Q: The target is nucleoside deaminase from Alicyclobacillus fastidiosus.

Target sequence: MPTGAVLVNENKAIVYRGRNRVNEIYAPEYQTCSNRLAHAEINVLLQVRQTDSDTVSSHVLHTTTEPCVLCFGAIVMSGVRSIRYAASDPVAGGTGLSKSTNTFILNRNINIQQAPKILSKV

Starting binder: MSSFKELLEQIAEEYSDDDAKEIFVYAIGEAYGLSEEEIERILKDNPDNWDDLIDDLIRAIEN

The predicted pose of the binder on its target:
Amino acid sequence: MPTGAVLVNENKAIVYRGRNRVNEIYAPEYQTCSNRLAHAEINVLLQVRQTDSDTVSSHVLHTTTEPCVLCFGAIVMSGVRSIRYAASDPVAGGTGLSKSTNTFILNRNINIQQAPKILSKV
Amino acid sequence: MSSFKELLEQIAEEYSDDDAKEIFVYAIGEAYGLSEEEIERILKDNPDNWDDLIDDLIRAIEN
């Protein structure tokens, strides 16, 4: 399943959306394609202007798959403080970096929630 | 078909019904390149039922 992501403000409105475009030949303004960095989360975060960087701290980045190391670093730099993802990525997932000894990362206090896994009670 | 629908149902169960339908349809719809117009149509046509919403979303992705 391909990866998609949305940035959601405190009023539950979707502000930006983006998808993996690594193998696509076109991207709209403020997104990228045809390169190994063109992940869904990157294409959402590239749309955030510097003038909006203080407001994204109240936003939530939702993604269909656990952010990788690249995308987690981009989230740290973006000012987004809340991530929710559905599917974990045991190979390339980077959300464990929130527990690093790097004080810059720790001071961001990024809230990370995985959606609940398959209901075991059924 | 059943494995794709089952996957979407599992993801949908991870969200609350009222807060999450828009987020779910936009994230999945964006992943598959659906237009905003089609995403909004799916949401408008299926306000009450996750199963109907997932079925409509699958039909839209497969077209």

A: Every structure and outcome here is a computed prediction, and no binding has been measured.

Q: Does binding get better or worse with E30Q, in the binder's second helix?

A: Worse, the predictions say. E30 forms salt bridges with target R17 and R19, lies against G18 and hydrogen bonds to the R19 backbone. Glutamine keeps the shape but drops the charge, which probably matters beside arginines. No reliable pose emerges, and the starting design remains the baseline.

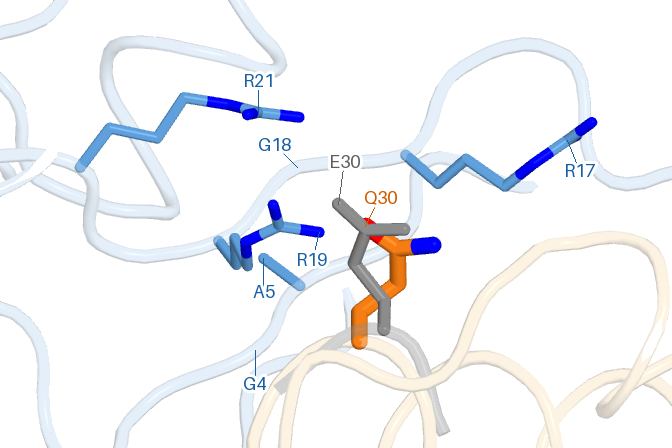
E30Q near target R17, G18 and R19, with the old side chain gray, the new one orange and target residues blue. These views use one predicted model apiece and draw its polar contacts as dashes; the discussion ignores those that don't recur across predictions.

Q: Is there any binding benefit from Y26W, also in the second helix?

A: Neither benefit nor harm is predicted. Tryptophan rests on target I14 and R17 as tyrosine does, so either ring seems to serve, though binder I28 loses touch with target M1. The baseline keeps tyrosine.

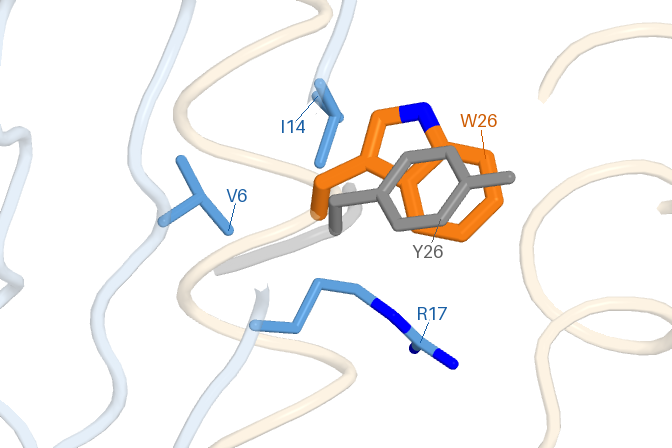
Y26W beside target I14 and R17.

Q: With E14L in the first helix, would the binder hold on more firmly?

A: No, about as firmly in the model. Glutamate only grazes target R84. Leucine meets A86 and A115, with a backbone hydrogen bond to R84, while the pose shifts and binder D17 pairs with that arginine. The new contacts bring no net gain, and the edit is dropped.

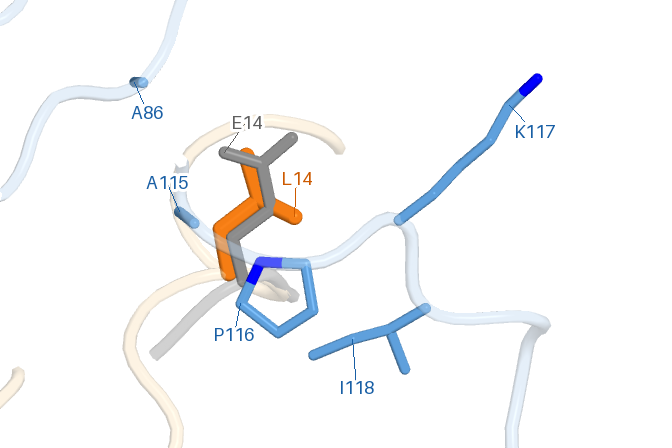
E14L with target A86 and A115.

Q: Which binds more tightly, the baseline or a variant with L8M, Y15E and A31N?

A: The baseline is expected to, and it stays. In the binder, first-helix L8 has no stable target contact, loop residue Y15 brushes target H62, and second-helix A31 sits against target P2 and T3. The variant cannot be placed with confidence, and no single edit can be blamed.

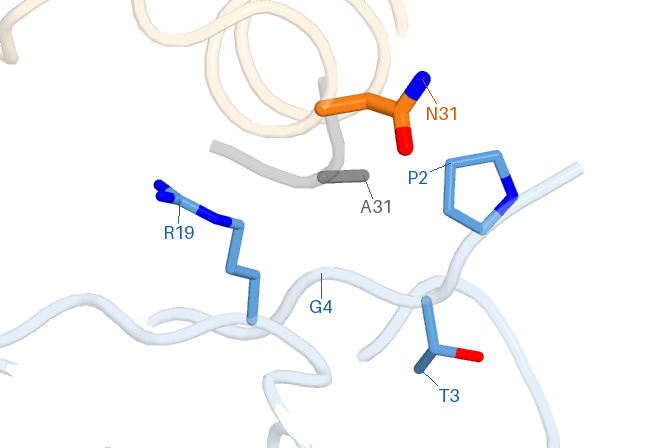
A31N near target P2 and T3, with the variant laid onto the earlier design's pose.

Q: After A27R, in the second helix, does the binder attach better?

A: No, it is predicted to attach far less well. Alanine lightly touches target G4, V6 and T64. The variant has no dependable pose, perhaps because a long, charged side chain cannot fit there. Alanine stays.

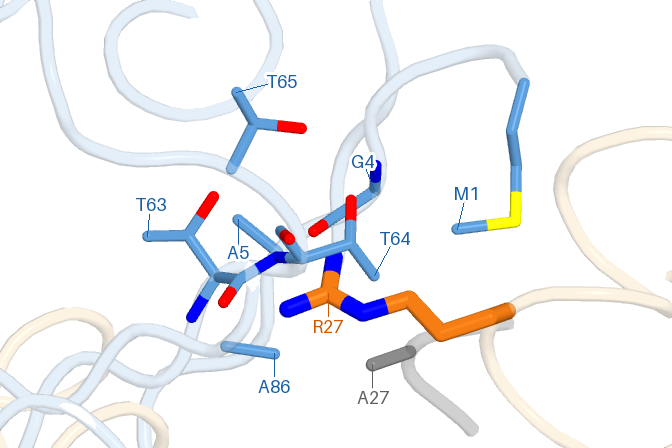
A27R near target G4 and T64, with the variant laid onto the earlier design's pose.

Q: Is binding better or worse with E13L, in the first helix?

A: Most likely neither. Glutamate skims target L119, whereas leucine leans on I118. That hydrophobic contact apparently adds little, and the baseline is unchanged.

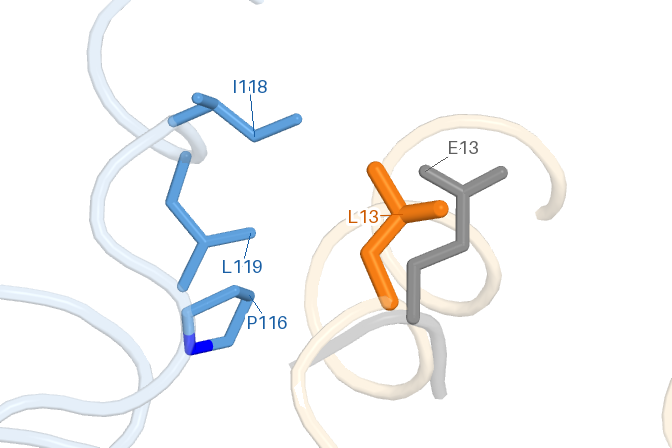
E13L beside target I118 and L119.

Q: Does F4R, early in the first helix, bring any benefit?

A: No predicted benefit, and no harm. Phenylalanine lies on target M1, while arginine finds no lasting partner. The pose moves and binder I11 reaches target I118, possibly offsetting the loss. The edit is not kept.

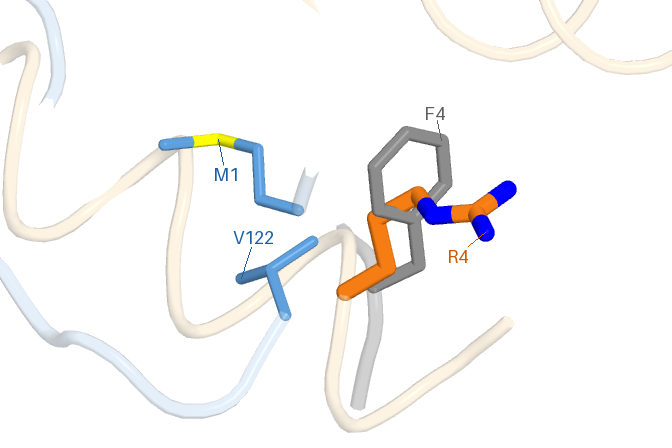
F4R near target M1.

Q: Would E6G, in the same helix, give a firmer hold?

A: Yes, a firmer one is predicted. Glutamate has no consistent target contact, and glycine only just reaches target A115 and P116. Elsewhere, binder E36 gains a salt bridge to target R17, and binder I28 leaves target M1. Removing the side chain may let the helix settle differently, but the local contacts do not explain the gain. E6G enters the baseline.

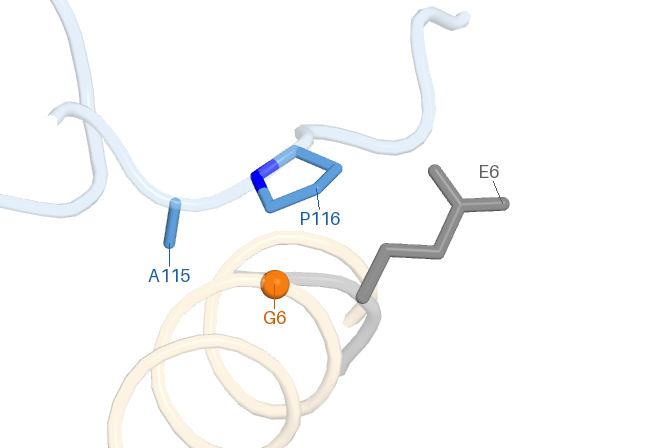
E6G near target A115 and P116, with the old binder laid onto the new pose.

Q: Between E30N and this baseline, which binds more tightly?

A: The baseline, by a wide predicted margin. Asparagine is neutral and shorter than glutamate, so it cannot reproduce the salt bridges to target R17 and R19. No convincing pose is found, and E30 stays.

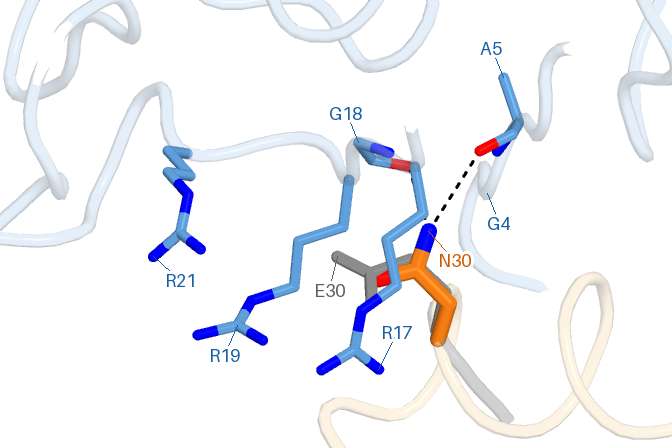
E30N with target R17, G18 and R19.

Q: Does the binder attach better after Y26E?

A: No, far less well in the model, with no trustworthy pose. Glutamate might seem a partner for target R17, but it removes the ring covering that residue and I14. Since tryptophan is tolerated, a broad packing surface seems more useful here than charge. The edit is discarded.

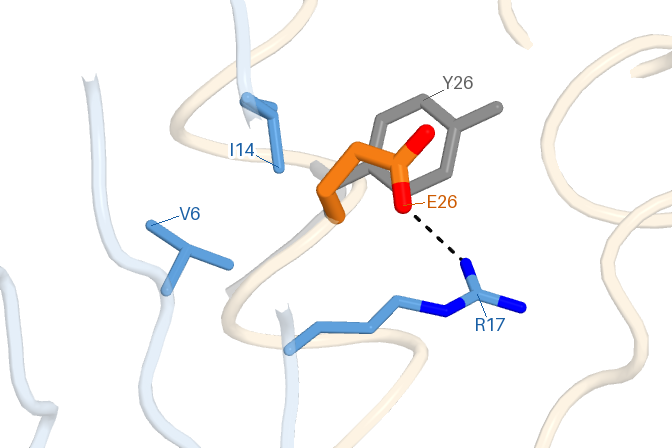
Y26E beside target I14 and R17.

Q: With Q10E, D19Q and E30Q together, does the hold on the target strengthen or weaken?

A: It is predicted to weaken greatly. First-helix Q10 touches target A115, second-helix D19 touches target K12, and E30 pairs with the target arginines. The variant's placement is uncertain. E30Q is harmful alone and may account for much of this, but the other edits cannot be judged separately. None is kept.

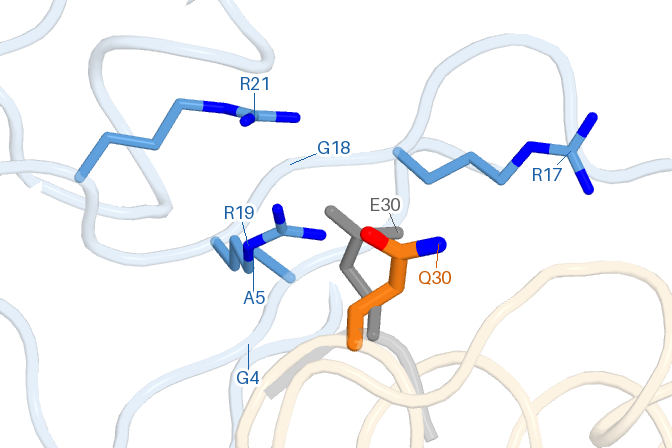
E30Q near target R17, G18 and R19.

Q: Any binding benefit from L7F, in the first helix?

A: Yes, a large predicted benefit. Leucine rests on target A86, and phenylalanine keeps that contact while extending to T64. The broader ring probably fills space that leucine leaves open. L7F joins E6G in the baseline.

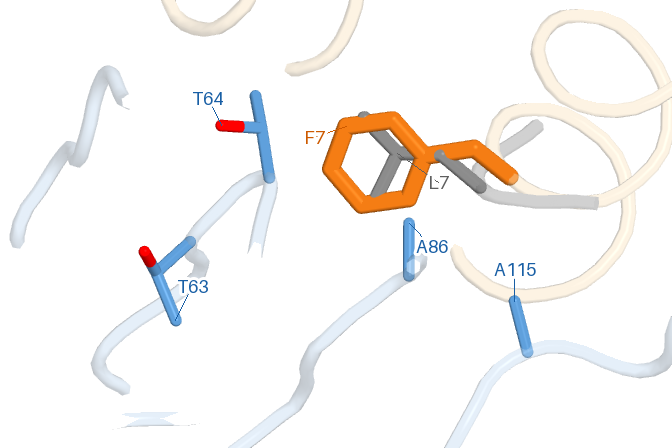
L7F with target T64 and A86.

Q: Would the binder grip more firmly with E30M?

A: No, the computed grip is far weaker. Methionine still lies along target R17, G18 and R19, but the salt bridges and backbone hydrogen bond disappear. Other contacts reshuffle, with binder A27 leaving target V6. Packing alone appears insufficient at this position, so E30 remains.

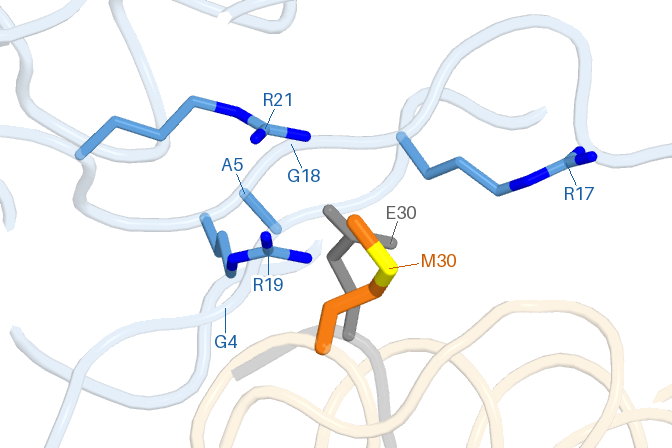
E30M against target R17, G18 and R19.

Q: Which is the tighter binder, the baseline or E22F, in the second helix?

A: The baseline is predicted to be much tighter, and is retained. Glutamate hardly reaches target I14, whereas phenylalanine presses against it. Binder F7 and Q10 also gain contacts with target T63 and R84, respectively. These additions do not explain the decline.

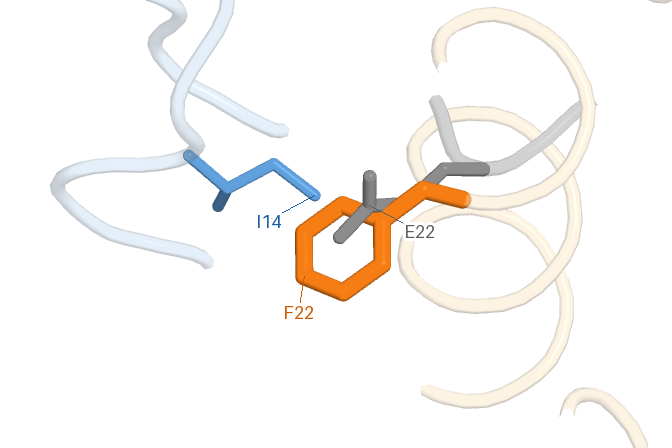
E22F beside target I14.

Q: Does I11F, in the first helix, improve attachment?

A: No, modelled attachment is much poorer. Both side chains meet target H62, but binder Q10 loses its hydrogen bond to the target Q113 backbone, and Q10 replaces binder E14 against target R84. The bulkier ring may displace its neighbours. Isoleucine stays.

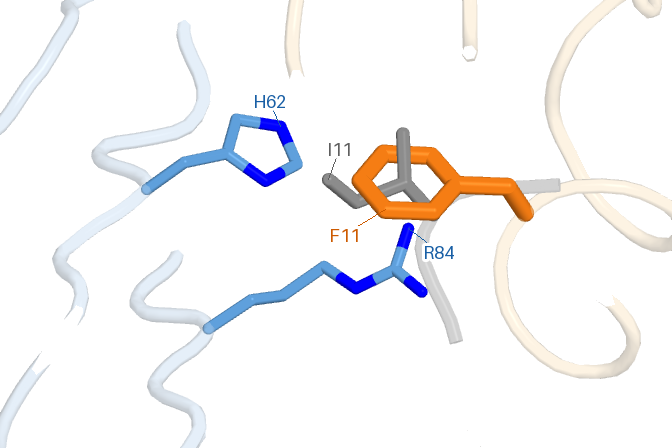
I11F with target H62 and R84.

Q: Is binding better or worse with Y15I, in the loop after the first helix?

A: Far worse, most likely. In this baseline, tyrosine nestles against target V8, K12 and H62 and hydrogen bonds to H62. Isoleucine, lacking the ring and hydroxyl, merely brushes target R84. The pose shifts, separating binder F7 from target A86 and binder Q10 from target Q113 and A115. New contacts from binder D19 and F24 apparently cannot compensate, so Y15 stays.

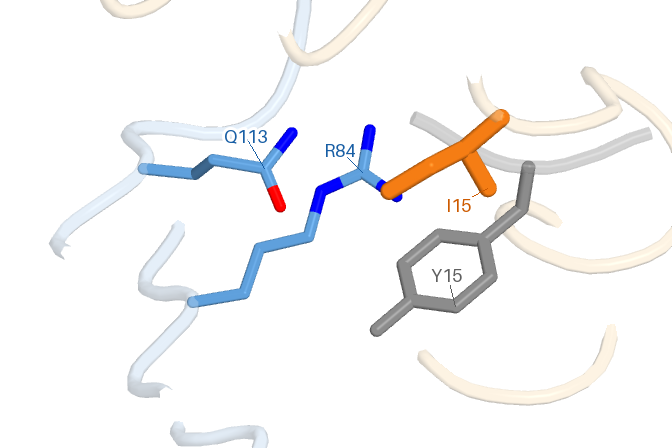
Y15I near target R84 and Q113, with the old binder laid onto the new pose.

Q: Is there a benefit from combining Q10M, E22T and E36D?

A: Yes, a predicted benefit. Methionine gives up glutamine's hydrogen bond to the target Q113 backbone but spreads across R84, Q113, Q114 and A115. Binder T22, like the glutamate before it, only skirts target I14. In the third helix, D36 forms a salt bridge with target R17, which E36 scarcely reaches in this baseline. Binder F7 also gains target A115, while binder I23 loses target I14. The wider packing and the charge pair could each help, but neither is tested alone. All three edits are carried forward.

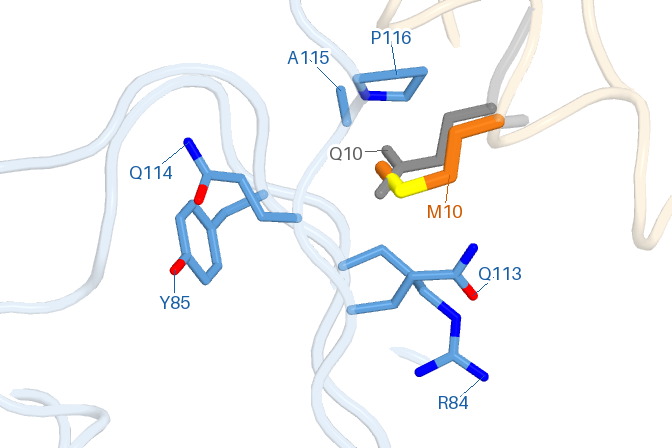
Q10M with target R84, Q113, Q114 and A115.

Q: Would E30K make the hold firmer?

A: No, it is expected to be far looser. Lysine still touches target R17, but puts positive charge beside R17 and R19, probably replacing attraction with repulsion. Binder F7, M10 and I11 also lose contacts. The baseline keeps glutamate.

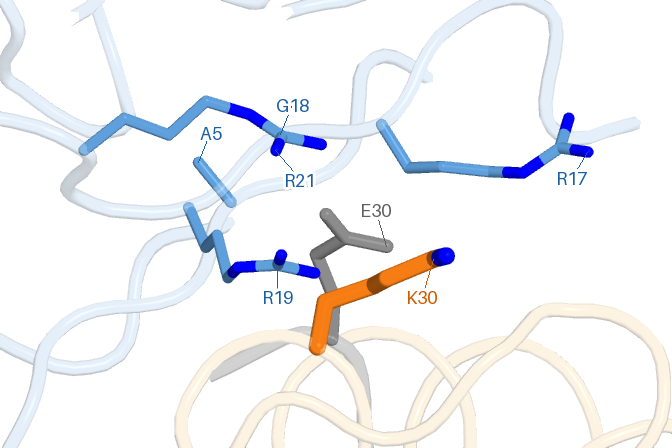
E30K near target R17 and R19.

Q: Which binds more tightly, the baseline or Y32V, in the second helix?

A: Neither; the predictions look equivalent. Tyrosine covers target M1 and P2, while valine reaches only P2. Binder D19 and A31 also lose touch with target K12 and P2, respectively. These contacts seem dispensable, but nothing is gained, so the baseline stands.

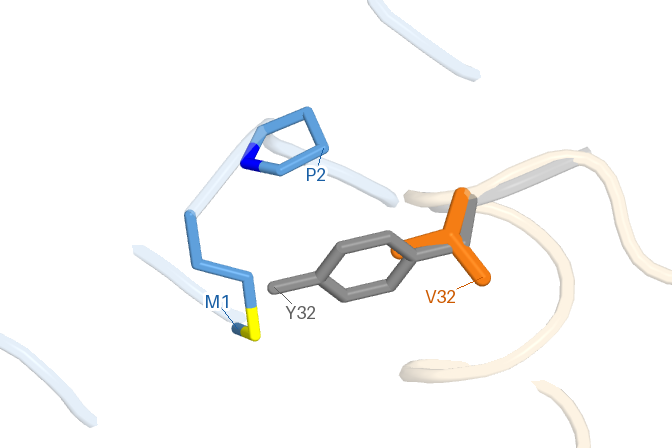
Y32V beside target M1 and P2.

Q: Which design is best overall?

A: The one carrying E6G, L7F, Q10M, E22T and E36D. It is predicted to bind far better than the start, with a confidently modelled interface.

Final binder: MSSFKGFLEMIAEEYSDDDAKTIFVYAIGEAYGLSDEEIERILKDNPDNWDDLIDDLIRAIEN

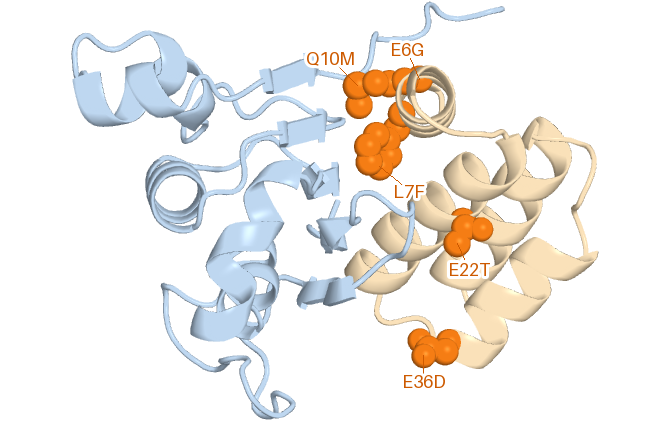
The whole final complex, with the target pale blue, the binder pale orange and side chains that differ from the start as orange spheres.

Q: What does this target want from a binder?

A: The predictions favor glutamate at binder position 30, facing target R17 and R19, where every replacement tried fares worse. They also favor an aromatic ring at 26 over target I14 and R17, and a small residue at 27 against target V6.

In the first helix and following loop, they favor phenylalanine at 7, finally resting on target Y85, A86 and A115, isoleucine at 11 against target H62, and tyrosine at 15 hydrogen bonding to that histidine. Glycine at 6 helps for unclear reasons. Methionine at 10, threonine at 22 and aspartate at 36 are supported only as a group, while 4, 13, 14 and 32 tolerate the changes tried.

The changes to avoid, by these predictions, are removing or reversing the charge at 30, losing the ring at 15 or 26, and introducing phenylalanine at 11 or 22 or arginine at 27.